# Fitting a nanobody to a tetratricopeptide repeat protein

A surface that mixes oily and charged side chains poses a double problem. A binder must cover the nonpolar groups closely enough to exclude water, while leaving each charge either solvated or paired. The target here, a tetratricopeptide repeat protein from a Gammaproteobacteria bacterium, presents such a surface: helices bearing leucines and a phenylalanine, with lysines and polar loops nearby. All structures and binding effects described here are computed predictions, not measurements.

Target sequence: MDMLQSLLKLYDEGQDNVLLRFSLGNEYFKRERYDEAEHHLRAALAHDPEYSAAWKILGRTLADAGRPLEAVAVFERGIEVAEGRGDIQAAKEMRVFLKRARKAVEGGGAG

Starting nanobody sequence: EVQLVESGGGVVQPGGSLRLSCVASRIDYILDLVAWYRQTPGNQRDWLATIILDDLLAYADSVKGRFTVSRDNAKNTVYLQMNSLRPEDTALYYCRDVDGDIWGQGTLVTVSS

Structure prediction before any mutation:
């Protein structure tokens, strides 16, 4: 049983909190299963909208799924959240991803 | 800047036990989503176990029944208890703060007679 299957077992048994939903979303993201990743990451944020890591991975999920305009919005909100909590590293990382997503929106205007 | 520090590695005979510890370099950094991995030279890191808070536990099949992950909330420390160790458990063991994507430098476990 791999990590994703083990976490899904916990979820199927009725566990539901920000940390479990983030873990599921992150594992789906790593496996390039972006719809499932988005679903769980948004559920993590419904549990805790201040969870900087979930904003970061959700933005990356949307960008990698070819939805850069949505990724821009998520990164912008995530940066505000991270800065409000003093999470300097998360804000810095999301700024790098935000710059890339903005470039993809500009180039994606042709595609 | 937060770093993770693993400790408790060493040399042990087959069948032996070790307990690894994982702490953050800042005492106010909460370790509530932690995973353990191990790595042999030339290979990717293999997932072993995940603990969420102190009671949601998941294990890889390769270590289930032999390894136990736990958390001491008062000490903000995560442990990996390794029992019935085998030579193939020889590896560099890492803890990872999953939500911060922070890795420790690792602690070496050698299982050898």

Residues are numbered sequentially along each chain, without an antibody numbering scheme. The nanobody's three binding loops, CDR1, CDR2 and CDR3, are supported by its framework. Each candidate alters the best design so far and is compared with it. Substitutions are always in the binder.

## Leucine 53 to phenylalanine and leucine 56 to tryptophan

With these two CDR2 substitutions, the binder is predicted to hold the target far less firmly. In the starting design, Leu53 rests against the target's Leu19, and Leu56 against its Gln15. The candidate has no reliable bound structure in which to examine new contacts. Rigid rings may be hard to accommodate here, though either could be responsible. The starting design is kept.

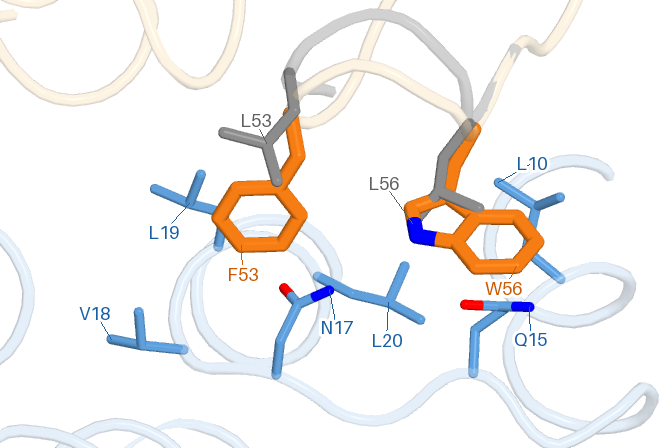
Binder Phe53 and Trp56, overlaid on the earlier pose near target Gln15 and Leu19, with old side chains gray, new ones orange and target residues blue. Only one of the repeated predictions is pictured each time, with dashes for its possible hydrogen bonds; only those that persist from model to model count as bonds in the text.

## Aspartate 32 to tyrosine and valine 98 to tryptophan

Predicted binding goes sharply down with this pair. Asp32 in CDR1 lies against the target's Leu19, while Val98 in CDR3 only grazes its Phe22 and Asn26. Aromatic rings could in principle cover more of this surface, but no dependable complex emerges, and both substitutions are dropped.

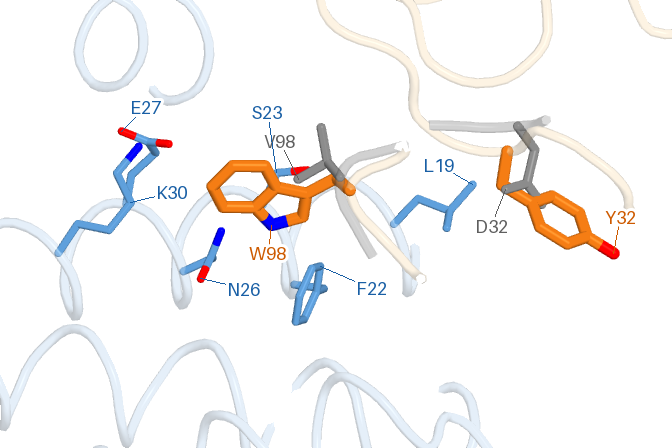
Binder Tyr32 and Trp98, overlaid on the earlier pose near target Leu19, Phe22 and Asn26.

## Alanine 58 to valine

Checked in silico, this substitution looks like a major downgrade. Ala58 in CDR2 sets its methyl group against Ser6 on a target helix. Valine adds two methyl groups close to the backbone, where they cannot easily turn away. Crowding is a plausible cause, although the candidate's placement is uncertain. Alanine stays.

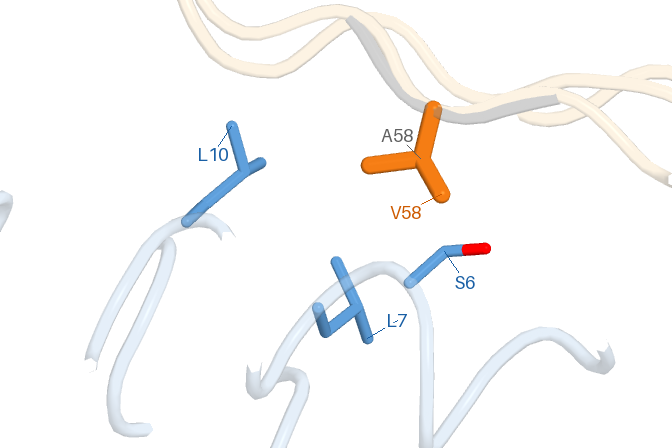
Binder Val58, overlaid on the earlier pose near target Ser6, Leu7 and Leu10.

## Leucine 56 to methionine and aspartate 99 to leucine

These substitutions greatly weaken predicted binding and leave the docking unresolved. Asp99 in CDR3 touches the target's Phe22 and Tyr51 and forms a hydrogen bond with the tyrosine. A leucine side chain cannot make that bond, which may explain the loss, but methionine also alters the binder residue facing the target's Gln15. Neither is retained.

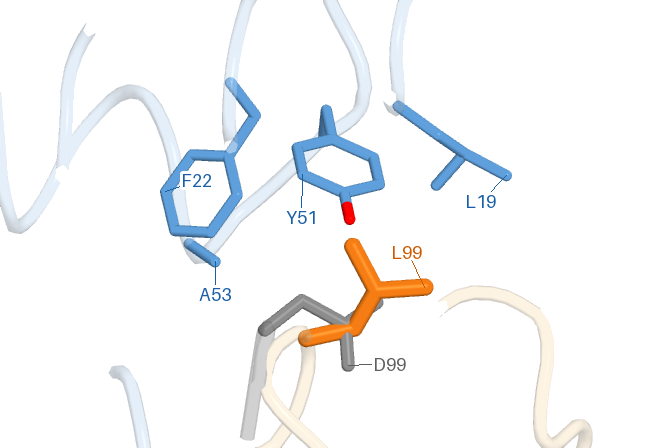
Binder Leu99, overlaid on the earlier pose near target Phe22 and Tyr51.

## Leucine 33 to isoleucine and leucine 56 to isoleucine

With both isoleucines, the binder is expected to grip much less firmly. Leu33 in CDR1 nestles against the target's Leu19 and Phe22, while Leu56 meets its Gln15. Isoleucine has the same volume as leucine but branches nearer the backbone, so shape may matter at one or both positions. No trustworthy complex is available to show which, and the leucines remain.

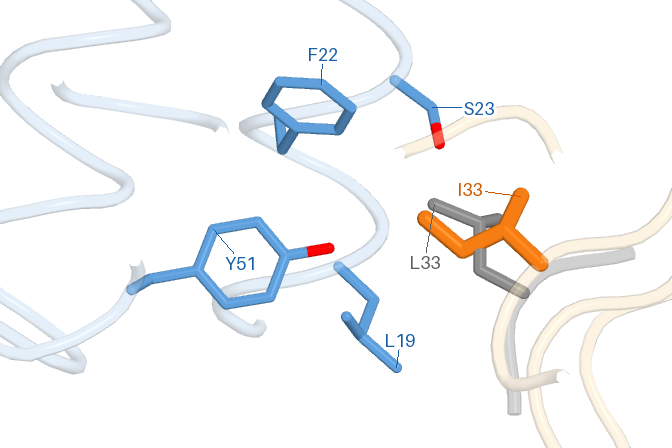
The leucine 33 to isoleucine substitution beside target Leu19 and Phe22.

## Leucine 33 to serine and isoleucine 52 to lysine

Computed binding falls steeply with this pair, and no clear binding orientation is found. Ile52 in CDR2 covers the target's Leu19 and Leu20, adjoining the surface under the binder's Leu33. Serine removes nonpolar area, and lysine brings a charge that is costly to bury. Either could spoil an oily contact, and both are discarded.

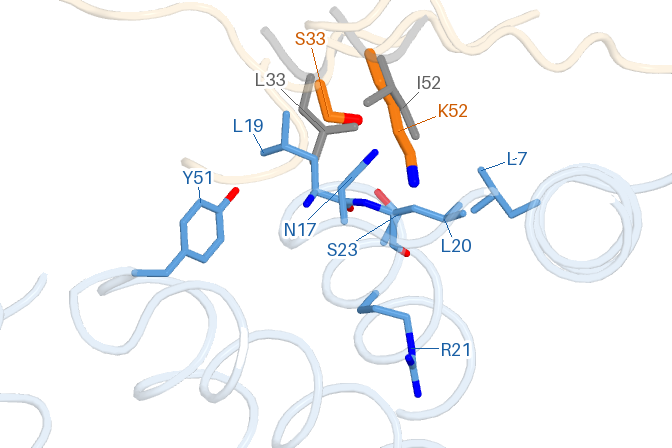
Binder Ser33 and Lys52, overlaid on the earlier pose near target Leu19 and Leu20.

## Leucine 33 to glycine

In silico, this change looks like a severe downgrade, with no settled complex. Glycine removes the whole side chain that meets the target's Leu19 and Phe22, and it may also loosen CDR1. Because nothing else changes, the loss can be assigned to position 33. Leucine is kept.

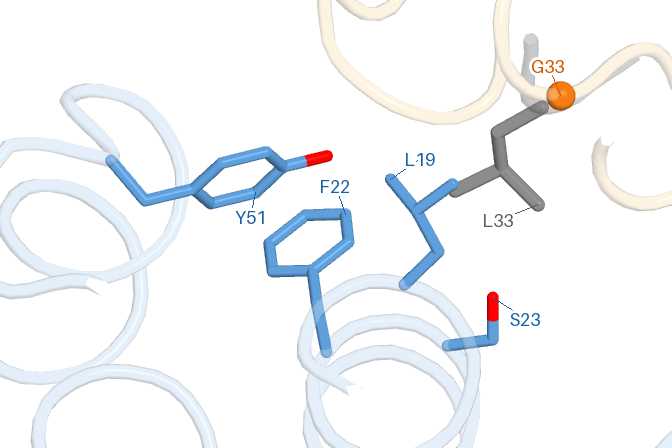
Binder Gly33, overlaid on the earlier pose near target Leu19 and Phe22.

## Leucine 33 to serine and leucine 53 to methionine

This combination weakens predicted binding by a wide margin. Both original leucines touch the target's Leu19, and the candidate cannot be placed with confidence. Methionine remains nonpolar, so the glycine result makes the small serine the likelier cause, though the pair does not isolate it. The starting design stands.

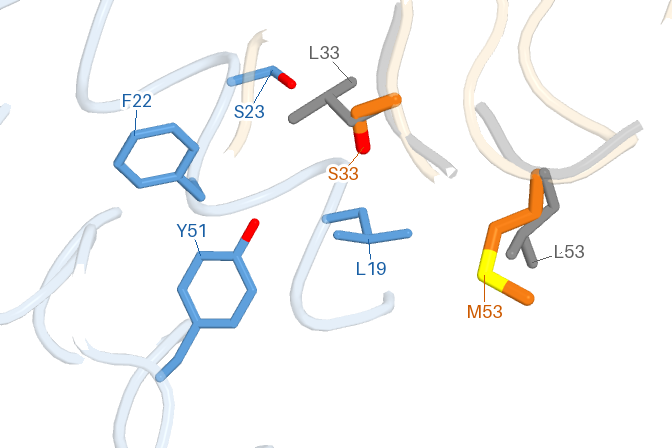
Binder Ser33 and Met53, overlaid on the earlier pose near target Leu19 and Phe22.

## Aspartate 32 to phenylalanine and aspartate 99 to tryptophan

With these two aromatics, the modelled hold on the target is far weaker, and the bound arrangement is uncertain. The target's Leu19 and Phe22 might seem to invite rings in place of carboxylates. However, the substitutions add considerable bulk and remove the group that hydrogen-bonds to the target's Tyr51. Both aspartates stay.

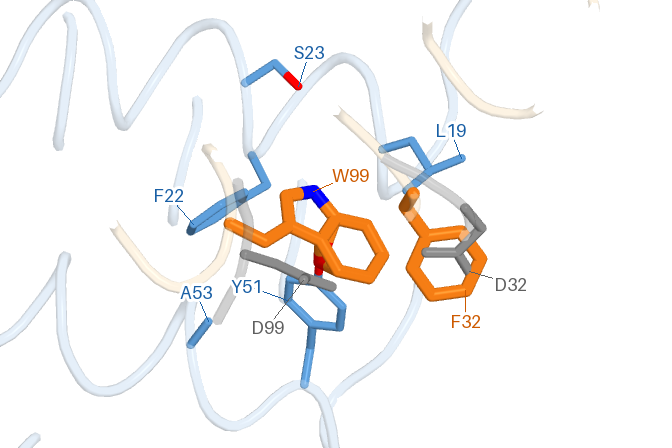
Binder Phe32 and Trp99 near target Leu19, Phe22 and Tyr51.

## Aspartate 32 to glutamate

Predicted binding goes down with glutamate, though less drastically than in the preceding candidates. The charge is preserved, and the side chain that lay against the target's Leu19 grows by one methylene group. A short residue may therefore suit this position, but without a credible complex the reason remains open. Aspartate is retained.

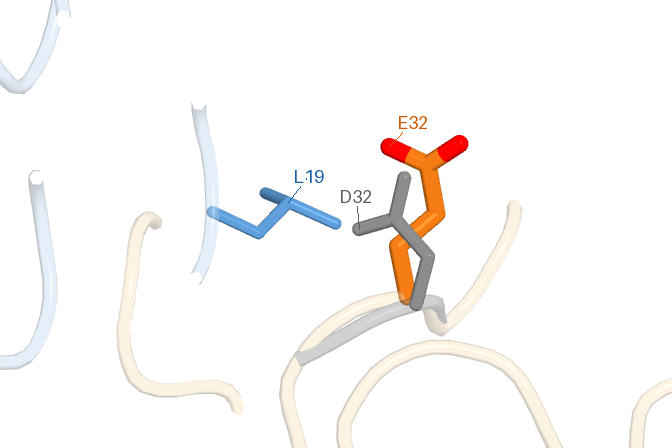
The aspartate 32 to glutamate substitution beside target Leu19.

## Leucine 33 to phenylalanine and leucine 56 to tyrosine

Checked computationally, this pair looks like a large step backward. Flat rings replace the branched side chains that meet the target's Leu19, Phe22 and Gln15, and no convincing fit is found. One or both rings may be the wrong shape for the available space. Neither is carried forward.

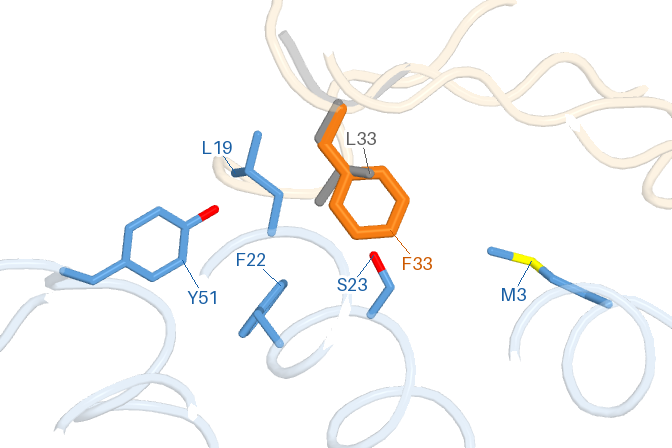
Binder Phe33, overlaid on the earlier pose near target Leu19 and Phe22.

## Leucine 57 to alanine and valine 98 to leucine

These substitutions strengthen predicted binding. Position 57 in CDR2 only brushes the target's Leu10 before and after, and position 98 likewise keeps light contact with its Phe22 and Asn26. The differences appear elsewhere: binder Leu56 now packs against the target's Leu10, while binder Leu53 loses its packing with Leu19 and framework Asp61 with Met1.

A small shift that brings two leucines together could account for the gain, but neither substitution can be credited alone. This candidate becomes the best design so far.

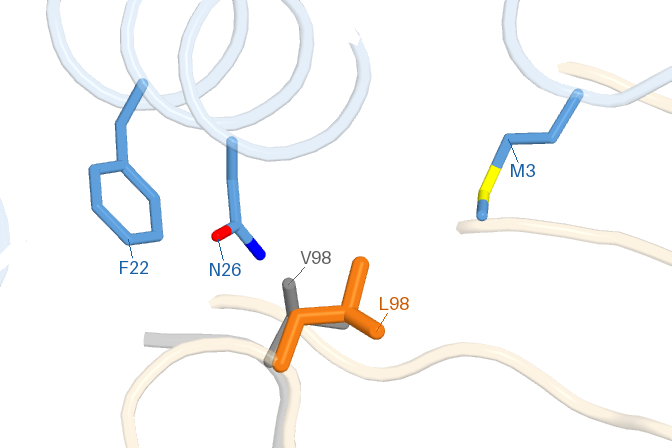
The valine 98 to leucine substitution near target Met3, Phe22 and Asn26.

## Leucine 33 to phenylalanine

With phenylalanine as the only new substitution, the binder is predicted to hold much less firmly. Leucine's contacts with the target's Leu19 and Phe22 give way to an ill-defined complex. Since both side chains are hydrophobic, size or shape is the likely difficulty. Leu33 stays.

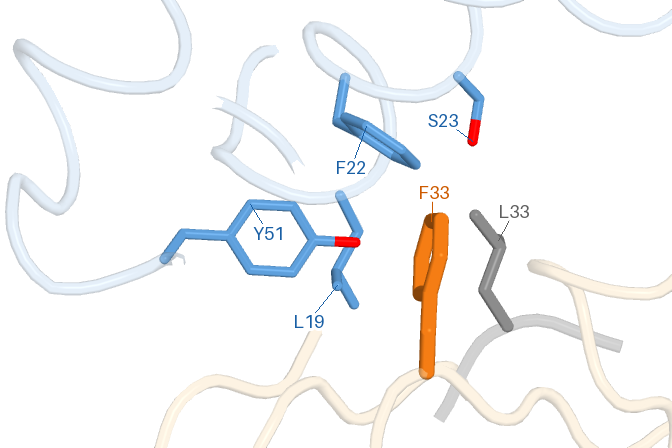
Binder Phe33 near target Leu19, Phe22 and Tyr51.

## Aspartate 32 to tyrosine and threonine 50 to arginine

Expected binding drops heavily with this pair, and the docking is unreliable. Thr50 in CDR2 lightly touches the target's Met3, a poor partner for a long, charged arginine. Tyrosine also enlarges the binder residue beside the target's Leu19, where even glutamate is unfavorable. Either could be responsible, and both are rejected.

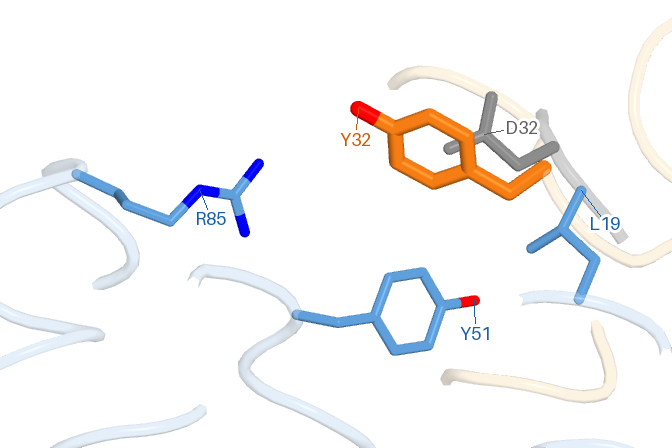
Binder Tyr32, overlaid on the earlier pose near target Leu19, Tyr51 and Arg85.

## Leucine 33 to tryptophan

In silico, tryptophan looks like a substantial downgrade and yields no secure placement. Its double ring would have to fit where leucine meets the target's Leu19 and Phe22. Together with the glycine and phenylalanine results, this suggests a space that needs filling but has little room to spare. Leucine remains.

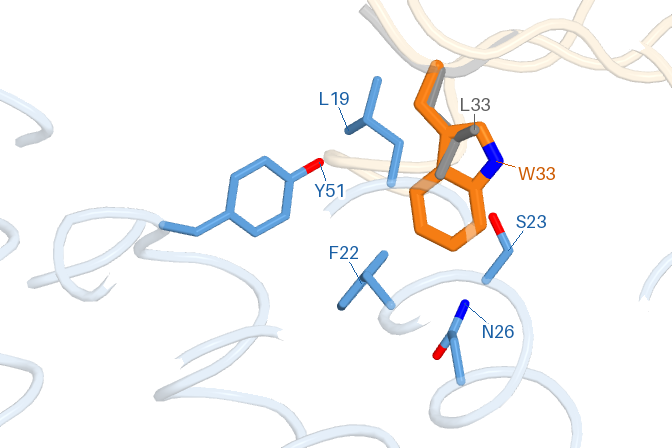
Binder Trp33 near target Leu19, Phe22 and Tyr51.

## Leucine 53 to lysine and aspartate 101 to glutamate

This pair strengthens predicted binding. Leu53 by now lies against Asn17 in a target loop, and lysine keeps that contact, perhaps suiting the polar neighbor. In CDR3, Asp101 forms a salt bridge with the target's Lys30. The longer glutamate instead pairs with the target's Lys56 and Arg60, despite approaching the like charge of its Glu93.

The binder also gains a backbone hydrogen bond between its Tyr59 and the target's Ser6, and Asp61 again packs against the target's Met1. The new charge pairing is an attractive explanation, although it is not tested alone. Both substitutions enter the best design so far.

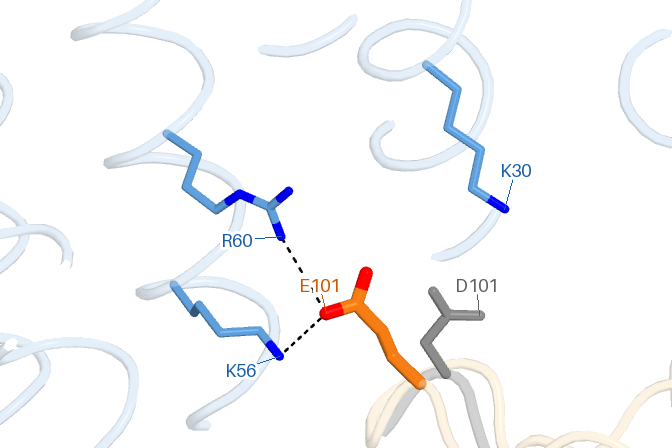
The aspartate 101 to glutamate substitution near target Lys30, Lys56 and Arg60.

## Threonine 50 to isoleucine

With isoleucine, the binder is predicted to hold the target more firmly. Threonine skims only the target's Met3, whereas isoleucine also reaches its Leu7 and Ser23, all with light contact. Both residues branch next to the backbone, but isoleucine replaces the hydroxyl with an ethyl group. The gain probably comes from filling a largely nonpolar gap, and Ile50 is carried forward.

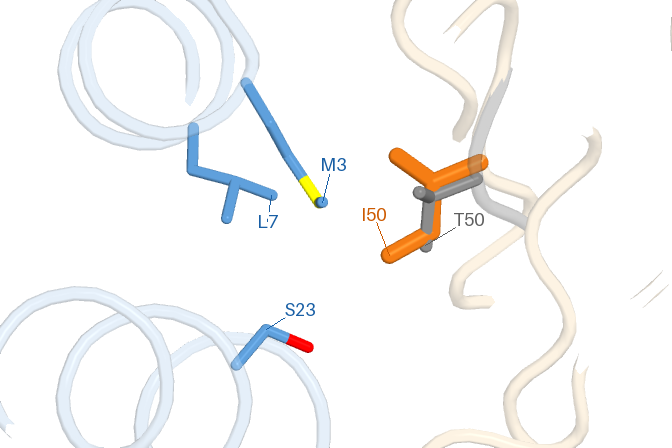
The threonine 50 to isoleucine substitution near target Met3, Leu7 and Ser23.

## Alanine 57 to lysine and leucine 98 to valine

Predicted binding stays about level with this pair. Lysine, like alanine, only grazes the target's Leu10. Leu98, now just touching the target's Met3 and Phe22, gives way to a valine that brushes Phe22 and Asn26. Binder Leu56 loses its packing against the target's Leu10 with no evident penalty, so that contact may not explain the earlier gain. Ala57 and Leu98 are kept.

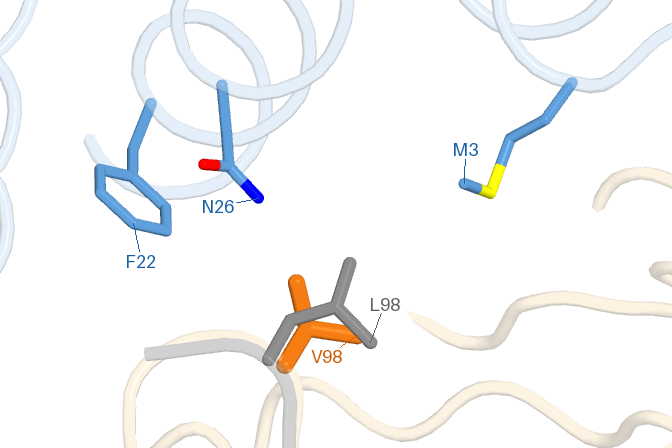
The leucine 98 to valine substitution near target Met3, Phe22 and Asn26.

## Alanine 58 to valine in the revised design

Checked in silico in this newer background, valine again looks like a major downgrade. This time its contacts can be read: it retains alanine's contact with the target's Ser6 and adds one with Leu10. Added contact does not itself explain a loss, but the two valine results suggest that the extra bulk strains a close fit. Alanine stays.

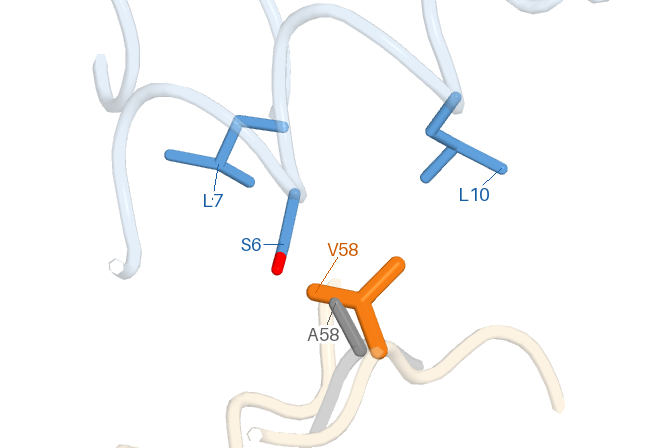
The alanine 58 to valine substitution near target Ser6, Leu7 and Leu10.

## The final design and what the target favors

The best design overall carries threonine 50 to isoleucine, leucine 53 to lysine, leucine 57 to alanine, valine 98 to leucine and aspartate 101 to glutamate. It is predicted to bind far better than the starting design, and its interface is modelled with confidence.

Final sequence: EVQLVESGGGVVQPGGSLRLSCVASRIDYILDLVAWYRQTPGNQRDWLAIIIKDDLAAYADSVKGRFTVSRDNAKNTVYLQMNSLRPEDTALYYCRDLDGEIWGQGTLVTVSS

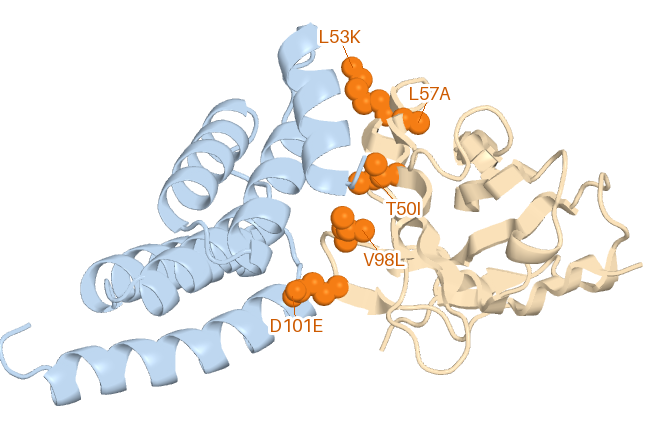
The final complex, with the target pale blue, the binder pale orange and the side chains that differ from the start as orange spheres.

The predictions favor closely fitted aliphatic side chains on the target's oily surface. Binder Leu33 covers the target's Leu19 and Phe22, Ile52 covers Leu19 and Leu20, and Leu56 meets Leu10 and Gln15. The evidence is clearest for Leu33, since the other two are only changed in pairs. Isoleucine is preferred to threonine at position 50, and alanine to valine at position 58. The framework contributes too, with Trp47 against the target's Asp2, Met3 and Ser6, and Asp61 hydrogen-bonded to the backbone of its Met1.

Among polar residues, the predictions favor keeping the short Asp32, keeping Asp99 as a partner for the target's Tyr51, and a glutamate at position 101 that reaches the target's Lys56 and Arg60. Like charges remain untested at binder Lys64 and Arg96, near the target's Lys9 and Lys30 respectively. Binder positions 53, 57 and 98 accept some variation.

The predictions argue against shrinking or enlarging Leu33, lengthening Asp32 and adding bulk at position 58. Every candidate that introduces an aromatic ring also fares much worse, so the modelled preference is for modest side chains that match the available space.